Client: The target is a bacterial plasmid stabilization protein: MQIEYRKKFLKQLAELPITVRPKIEQFVFEGLIKANSVFELGKVEKMQGYDGFYKVRFGDYRVGLIIKDDLVVVATVMHRKEIYKFFP

The starting nanobody, numbered sequentially, is: QVQLQESGGGLVQAGGSLRLSCAASGYIFNIDLMAWYRQAPGKEREFVAAIIDSGATFYADSVKGRFTISRDNAKNTVYLQMNSLKPEDTAVYYCAADIKVGGRNRLYWGQGTQVTVSS

A model of the two together, with the target as the first chain:
């Protein structure tokens, strides 16, 4: 499994509240690295109507993933109220 | 061809310090993230620290306050200053970088450097 971190995602991650940021850091920097498939990690949800687009819930925040073949793109992290406006 | 080369590993007594370096070489457009991982015998590889091009840093809870990641963008080099080392820090330390080559970002890995902390 190949992993790409988008620059926008990395910037958004650095700006997250301390109450959620460590959990998301562990998921993207450790969980994804260890996994053979992102679906092994659980709680990965397909975005309705969009092939290859997924989200993962962390409290009030959502991590947006784009999955194509062997590539996982960590695209964005936003508050649940915002992510559906901007992702996909 | 992109390569990551770690250096600075070795044997140190508990409570001591080491500084790891990792230089990225080859045809590189930019590096969005540089990171350190480690793997102890019989354990899975674990995240240690990361730094992005803006200078923002991320740390595993087990190393916060003891380890400091920094980067020199002119040299495409990341550093890990490891202070107050514990036997539990004994591992092979791997450099990772999210490098843009030929219009694509990919996560590249170094070969690793051994750090051994004796009690």
């Amino acid at each position: 499994m190949q992993i790409e971190y988008r620059k926008k995602f990395l910037k958004q991650l650095a700006e997250l509240p301390i109450t959620v940021r460590p959990k998301i850091e562990q998921f993207v920097f450790e969980g994804l690295i260890k996994a053979n498939s992102v679906f092994e990690l659980g709680k990965v949800e397909k975005m309705q109507g969009y092939d290859g687009f997924y989200k993962v819930r962390f409290g009030d925040y959502r991590v947006g993933l784009i999955i194509k073949d062997d590539l996982v793109v960590v695209a964005t992290v936003m508050h649940r109220k915002e992510i559906y406006k901007f992702f996909p | 061809q992109v390569q990551l080369q770690e250096s600075g590993g070795g044997l140190v007594q508990a409570g001591g310090s080491l500084r790891l370096s990792c230089a990225a070489s080859g045809y590189i457009f930019n590096i969005d993230l540089m990171a350190w991982y480690r793997q102890a015998p019989g354990k899975e590889r674990e995240f240690v620290a990361a730094i992005i091009d803006s200078g923002a840093t991320f740390y595993a809870d087990s190393v916060k306050g003891r380890f400091t990641i920094s980067r020199d963008n002119a040299k495409n080099t990341v550093y890990l200053q490891m202070n107050s080392l514990k036997p539990e820090d004994t591992a092979v330390y791997y450099c990772a970088a999210d490098i843009k080559v030929g219009g694509r970002n990919r996560l590249y890995w170094g070969q690793g450097t051994q750090v051994t902390v004796s009690s």

Consultant: Every structure and outcome here is a computed prediction, with nothing measured in a lab.

Client: True or false: the I52Y mutant and the starting nanobody bind about equally.

Consultant: False; the mutant is predicted to bind far worse. In CDR2, I52 rests against the target's L10, a good match of two aliphatic side chains. With tyrosine, no reliable binding arrangement emerges, perhaps because the ring needs more room than L10 leaves.

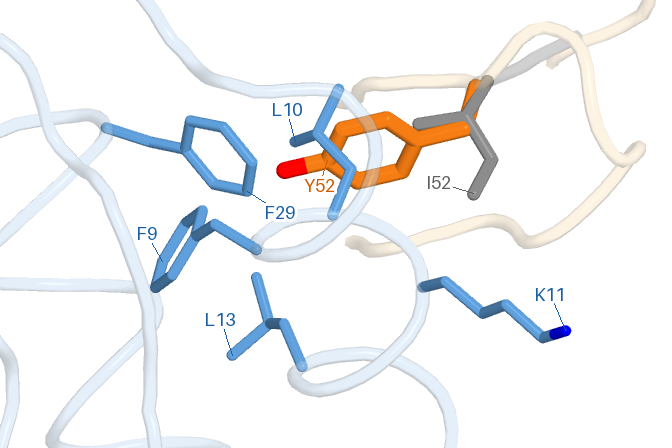
I52Y is overlaid on the earlier pose near target residues F9, L10, K11, L13 and F29, with the old side chain gray, the new one orange and the target's residues blue. Throughout, dashed lines are the polar contacts of just the one model drawn; the discussion ignores those that don't recur across predictions.

Client: Would I52W make a stronger or a weaker candidate?

Consultant: Much weaker, by prediction. The complex again becomes uncertain. Tryptophan is hydrophobic but bulky, so both substitutions suggest that the spot beside the target's L10 suits a compact side chain.

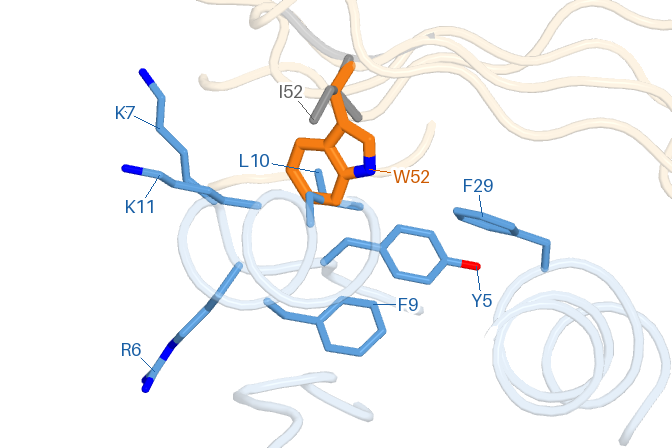
I52W is overlaid on the earlier pose, with target residues including Y5, K7, L10 and F29.

Client: Is F58Y favorable or unfavorable for binding?

Consultant: Unfavorable, as modelled. F58 in CDR2 nestles among the target's L13, A14, R21, E25 and F29. Tyrosine keeps those neighbors and adds a hydrogen bond to the target's L10 backbone, while binder D32 gains contact with target K7. The new bond may not repay the cost of stripping water from the hydroxyl.

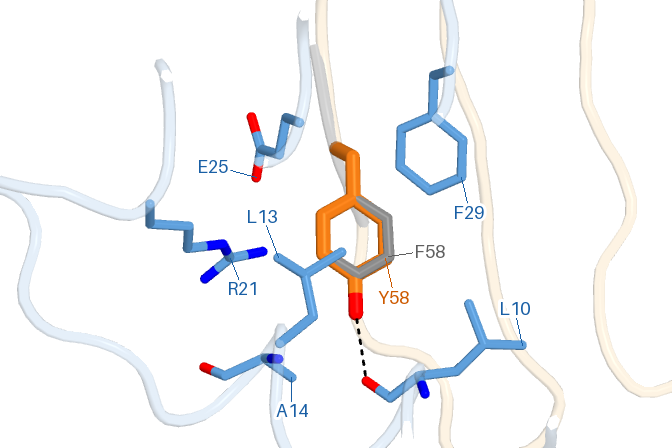
F58Y is shown among target residues L10, L13, A14, R21, E25 and F29.

Client: True or false: F58I binds about as well as the parent sequence.

Consultant: False; predicted binding is far worse. The nanobody can no longer be placed with confidence. Isoleucine is shorter and branched, and probably cannot cover the helical surface that the flat phenylalanine ring spans.

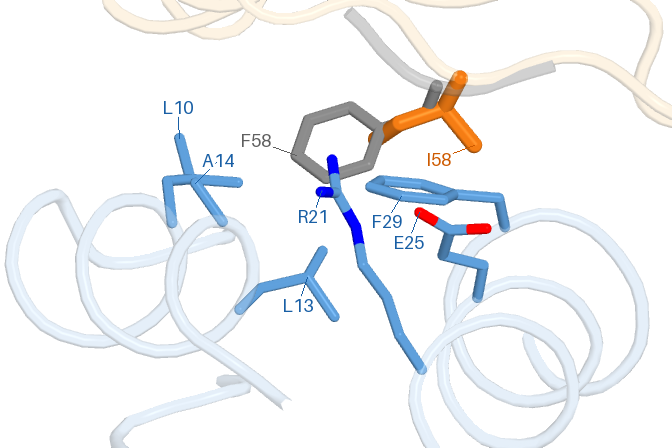
F58I is shown among target residues L10, L13, A14, R21, E25 and F29.

Client: Would A50L be a stronger or a weaker binder?

Consultant: It is expected to be much weaker. A50 in CDR2 makes no consistent target contact, yet leucine here leaves no dependable complex. The position lies near the target's F29, so extra bulk could crowd that ring or the binder residues around it.

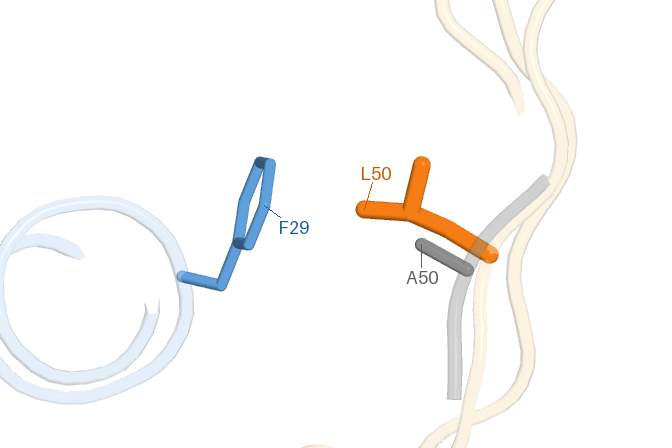
A50L is shown beside target residue F29.

Client: Does T57Y help or hurt binding?

Consultant: It is predicted to hurt. T57 in CDR2 hydrogen-bonds through its backbone to the target's R21, and tyrosine does the same, its ring adding no contact. Binder D32 also comes against target K7. These contacts do not explain the decline.

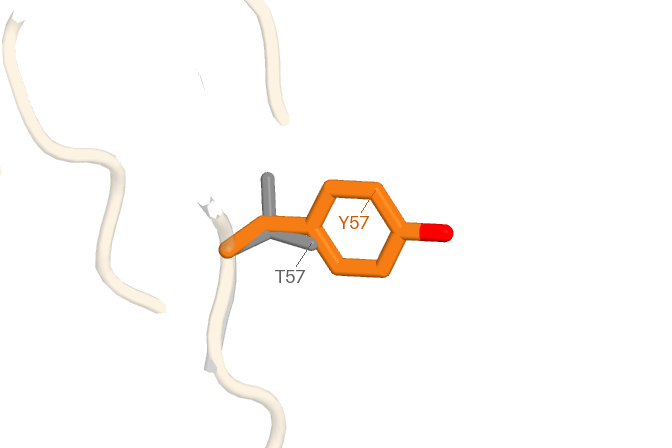
T57Y is shown with no target residue close enough to draw.

Client: Suppose I claim that F58L and the parent sequence bind about equally.

Consultant: The prediction says otherwise: the mutant is far worse. F58's contacts with the target's helices give way to an uncertain placement. Leucine is branched differently from isoleucine and shares its fate, which suggests that hydrophobicity without the ring's shape is insufficient.

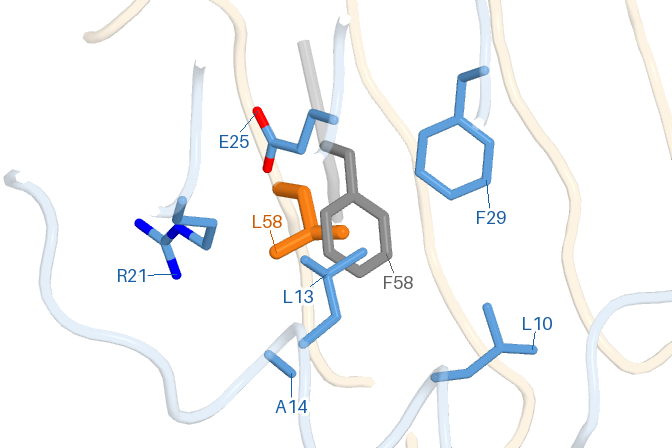
F58L is shown among target residues L10, L13, A14, R21, E25 and F29.

Client: Would I31P be a stronger or a weaker candidate?

Consultant: Stronger, as computed, so it becomes the parent sequence. Neither residue at this CDR1 position holds a target contact. Elsewhere, binder E46 no longer sits close to the like-charged E30 of the target. Proline restricts the backbone and may steady a useful loop shape, though that is an inference.

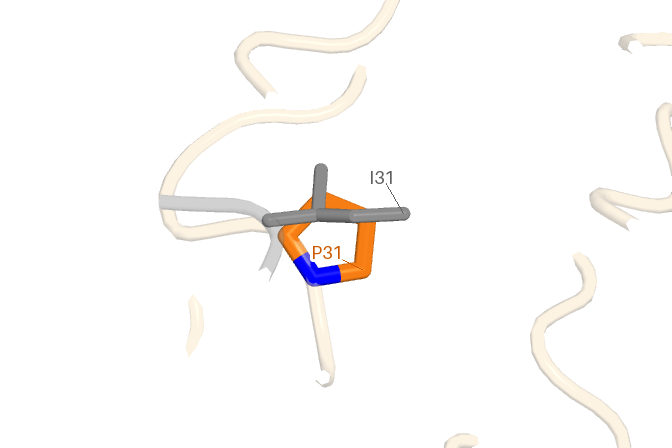
I31P is shown with no target residue within drawing distance.

Client: On that background, is A50V favorable or unfavorable?

Consultant: Strongly unfavorable in the prediction. Alanine still has no lasting target contact, and valine leaves the binding arrangement unresolved. Together with leucine, this suggests that even a modest increase in size is too much here.

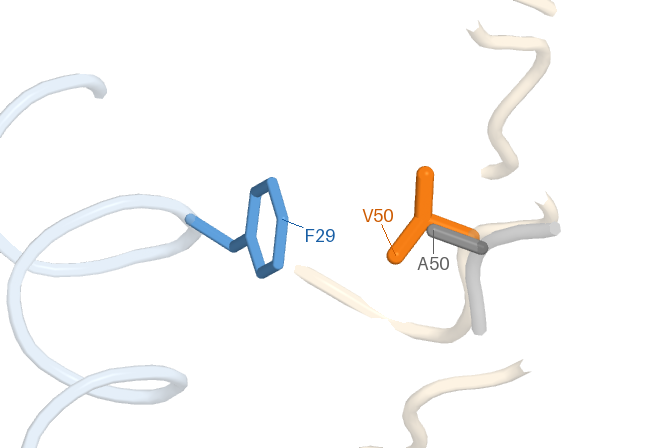
A50V is shown beside target residue F29.

Client: True or false: D98S leaves binding about the same.

Consultant: False; it is predicted to bind better, and joins I31P in the parent sequence. D98 in CDR3 hydrogen-bonds to the target's Y5 backbone in the starting design, but only grazes Y5 once I31P is present. Serine grazes it too, so the contacts leave the gain unexplained. A small neutral group may be easier to accommodate there than a charge.

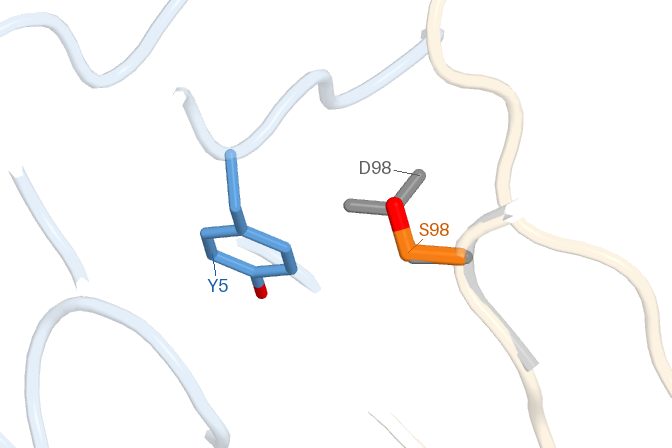
D98S is shown beside target residue Y5.

Client: With both substitutions in place, would F58Y be stronger or weaker?

Consultant: Much weaker, as modelled. Tyrosine retains phenylalanine's neighbors and now hydrogen-bonds to the backbones of the target's L10 and A14, while binder E46 again approaches target E30. On both backgrounds, this site appears to prefer a nonpolar ring despite the hydrogen bonds on offer.

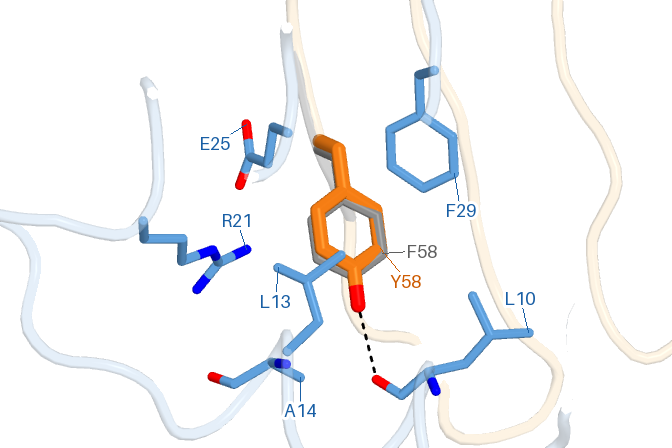
F58Y is shown among target residues L10, L13, A14, R21, E25 and F29.

Client: Is D32Y favorable or unfavorable?

Consultant: Unfavorable for predicted binding. D32 in CDR1 lies against the target's K7. Tyrosine keeps that contact, hydrogen-bonds to K7's backbone and reaches the target's L10. However, binder D53 loses its salt bridge to K7, binder L33 loses target F29, and binder E46 nears target E30. The new contacts seem to displace more useful ones, and an acid may simply suit the lysine better.

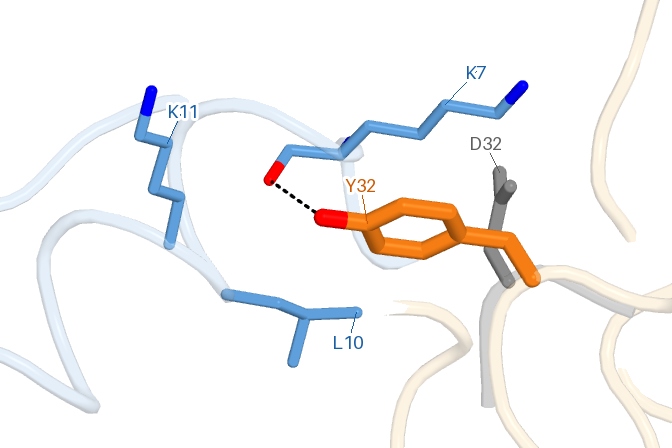
D32Y is shown with target residues K7, L10 and K11.

Client: True or false: L107Y and the parent sequence bind about equally.

Consultant: False; the mutant is expected to bind worse. L107 in CDR3 only brushes the target's I3 and I33, whereas tyrosine settles against its Y5 and I33. Binder E46 also comes close to target E30, which may offset the fuller contact, but the cause is unclear.

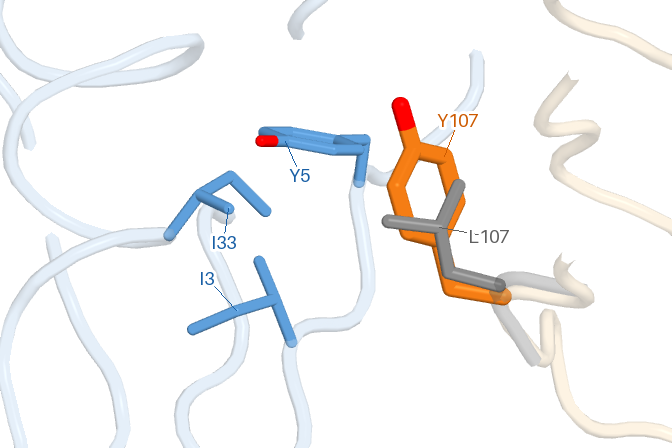
L107Y is shown with target residues I3, Y5 and I33.

Client: Would R104E make a stronger or a weaker candidate?

Consultant: Far weaker, by prediction. R104 in CDR3 lightly contacts the target's E4 and L71, and glutamate holds neither. Binder L33 also loses target Y5, and binder E46 nears target E30. Reversing the charge plausibly turns attraction to E4 into repulsion.

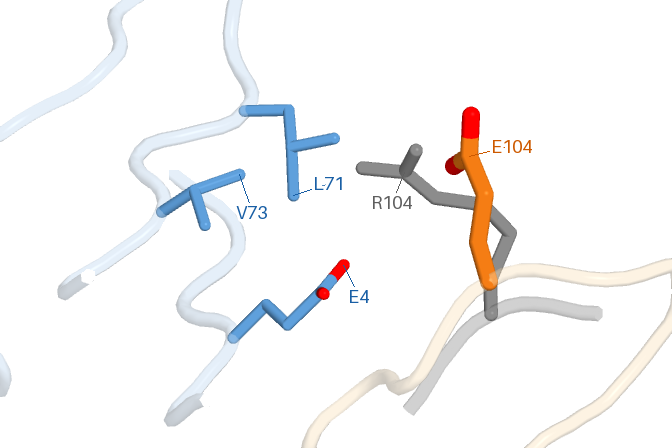
R104E is shown with target residues E4, L71 and V73.

Client: Does K100F favor or disfavor binding?

Consultant: It favors predicted binding, and is carried forward in the parent sequence. Neither lysine nor phenylalanine at this CDR3 position steadily engages the target, but nearby contacts shift. Binder R104 now hydrogen-bonds to target Q2 and lies against E4, while binder N105 moves from target E4 to Y5. The effect is probably indirect, through how the loop meets that strand.

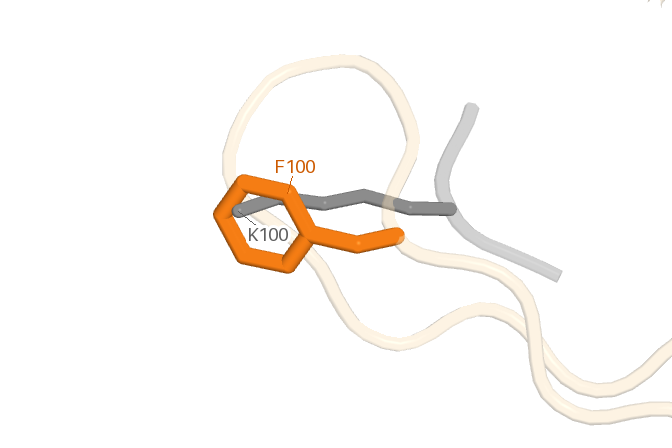
K100F is shown with no target residue near enough to draw.

Client: True or false: R106G binds about as well as this parent sequence.

Consultant: False; its computed binding is far worse. R106 in CDR3 only skims the target's E4, and glycine skims its I3. Yet binder R104 loses its hold on target Q2 and E4, binder N105 regains E4, and binder L33 loses target Y5. Glycine's flexibility may undo the loop shape that positions R104.

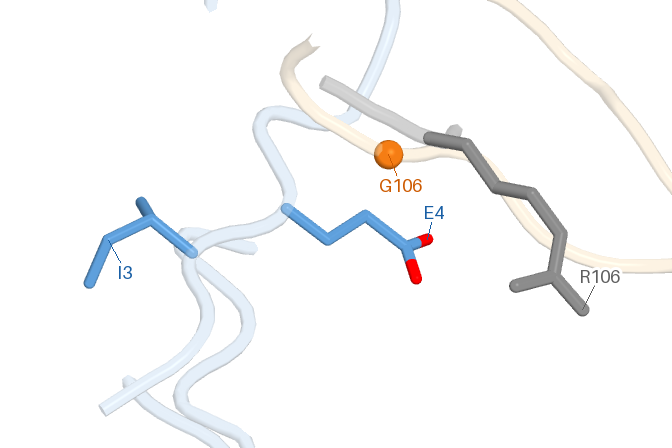
R106G is shown with target residues I3 and E4.

Client: Would L107R be stronger or weaker?

Consultant: Much weaker, according to the prediction. Leucine sits at the edge of the target's I3, Y5 and I33. With arginine the nanobody docks differently, and R107 meets the target's F86 and hydrogen-bonds to its P88 backbone. A long charged side chain probably suits the original hydrophobic patch poorly, and the tyrosine result suggests that bulk is unwelcome too.

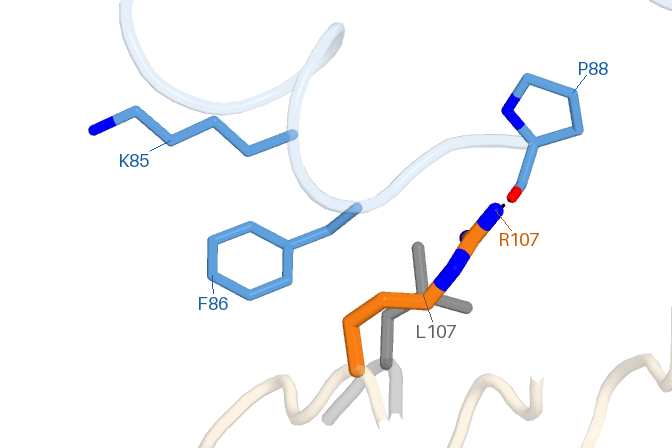
L107R is shown with the old binder overlaid on the new pose, near target residues K85, F86 and P88.

Client: Which design is best overall?

Consultant: The one carrying I31P, D98S and K100F, which has a confidently modelled interface and is predicted to bind far better than the start: QVQLQESGGGLVQAGGSLRLSCAASGYIFNPDLMAWYRQAPGKEREFVAAIIDSGATFYADSVKGRFTISRDNAKNTVYLQMNSLKPEDTAVYYCAASIFVGGRNRLYWGQGTQVTVSS

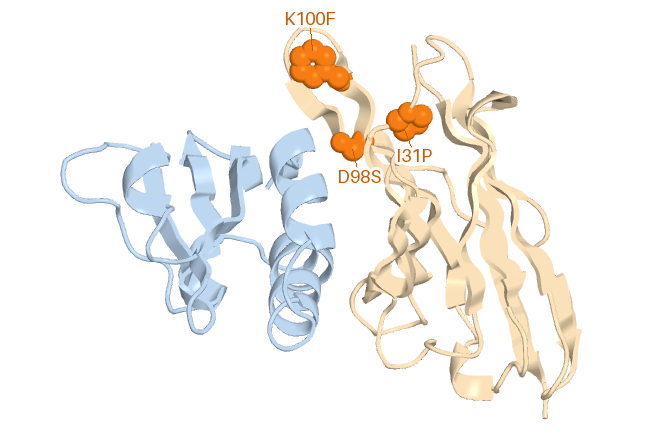
The whole final complex shows the target in pale blue and the binder in pale orange, with side chains that differ from the start as orange spheres.

Client: What does this target want from a binder?

Consultant: The predictions favor a closely fitted hydrophobic surface over its helices. That means phenylalanine at binder position 58, compact isoleucine at 52 against target L10, and small alanine at 50. Binder L33, Y37 and F47 gather around target F29, with Y37 also hydrogen-bonding to its backbone, while binder Y37 and W109 cover target I33.

Around that core, they favor complementary charges: binder D53, E44 and R104 form salt bridges with target K7, K34 and E4, respectively. They also favor proline at 31, serine at 98 and phenylalanine at 100, loop positions with little or no direct contact.

The predictions argue against extra bulk at binder positions 50 and 52, a hydroxyl or an aliphatic replacement at 58, and tyrosine at 32, 57 or 107. In CDR3, they also disfavor an acid at 104, glycine at 106 and arginine at 107. Overall, they favor preserving the core's fit and adjusting the loops around it over adding contacts with larger side chains.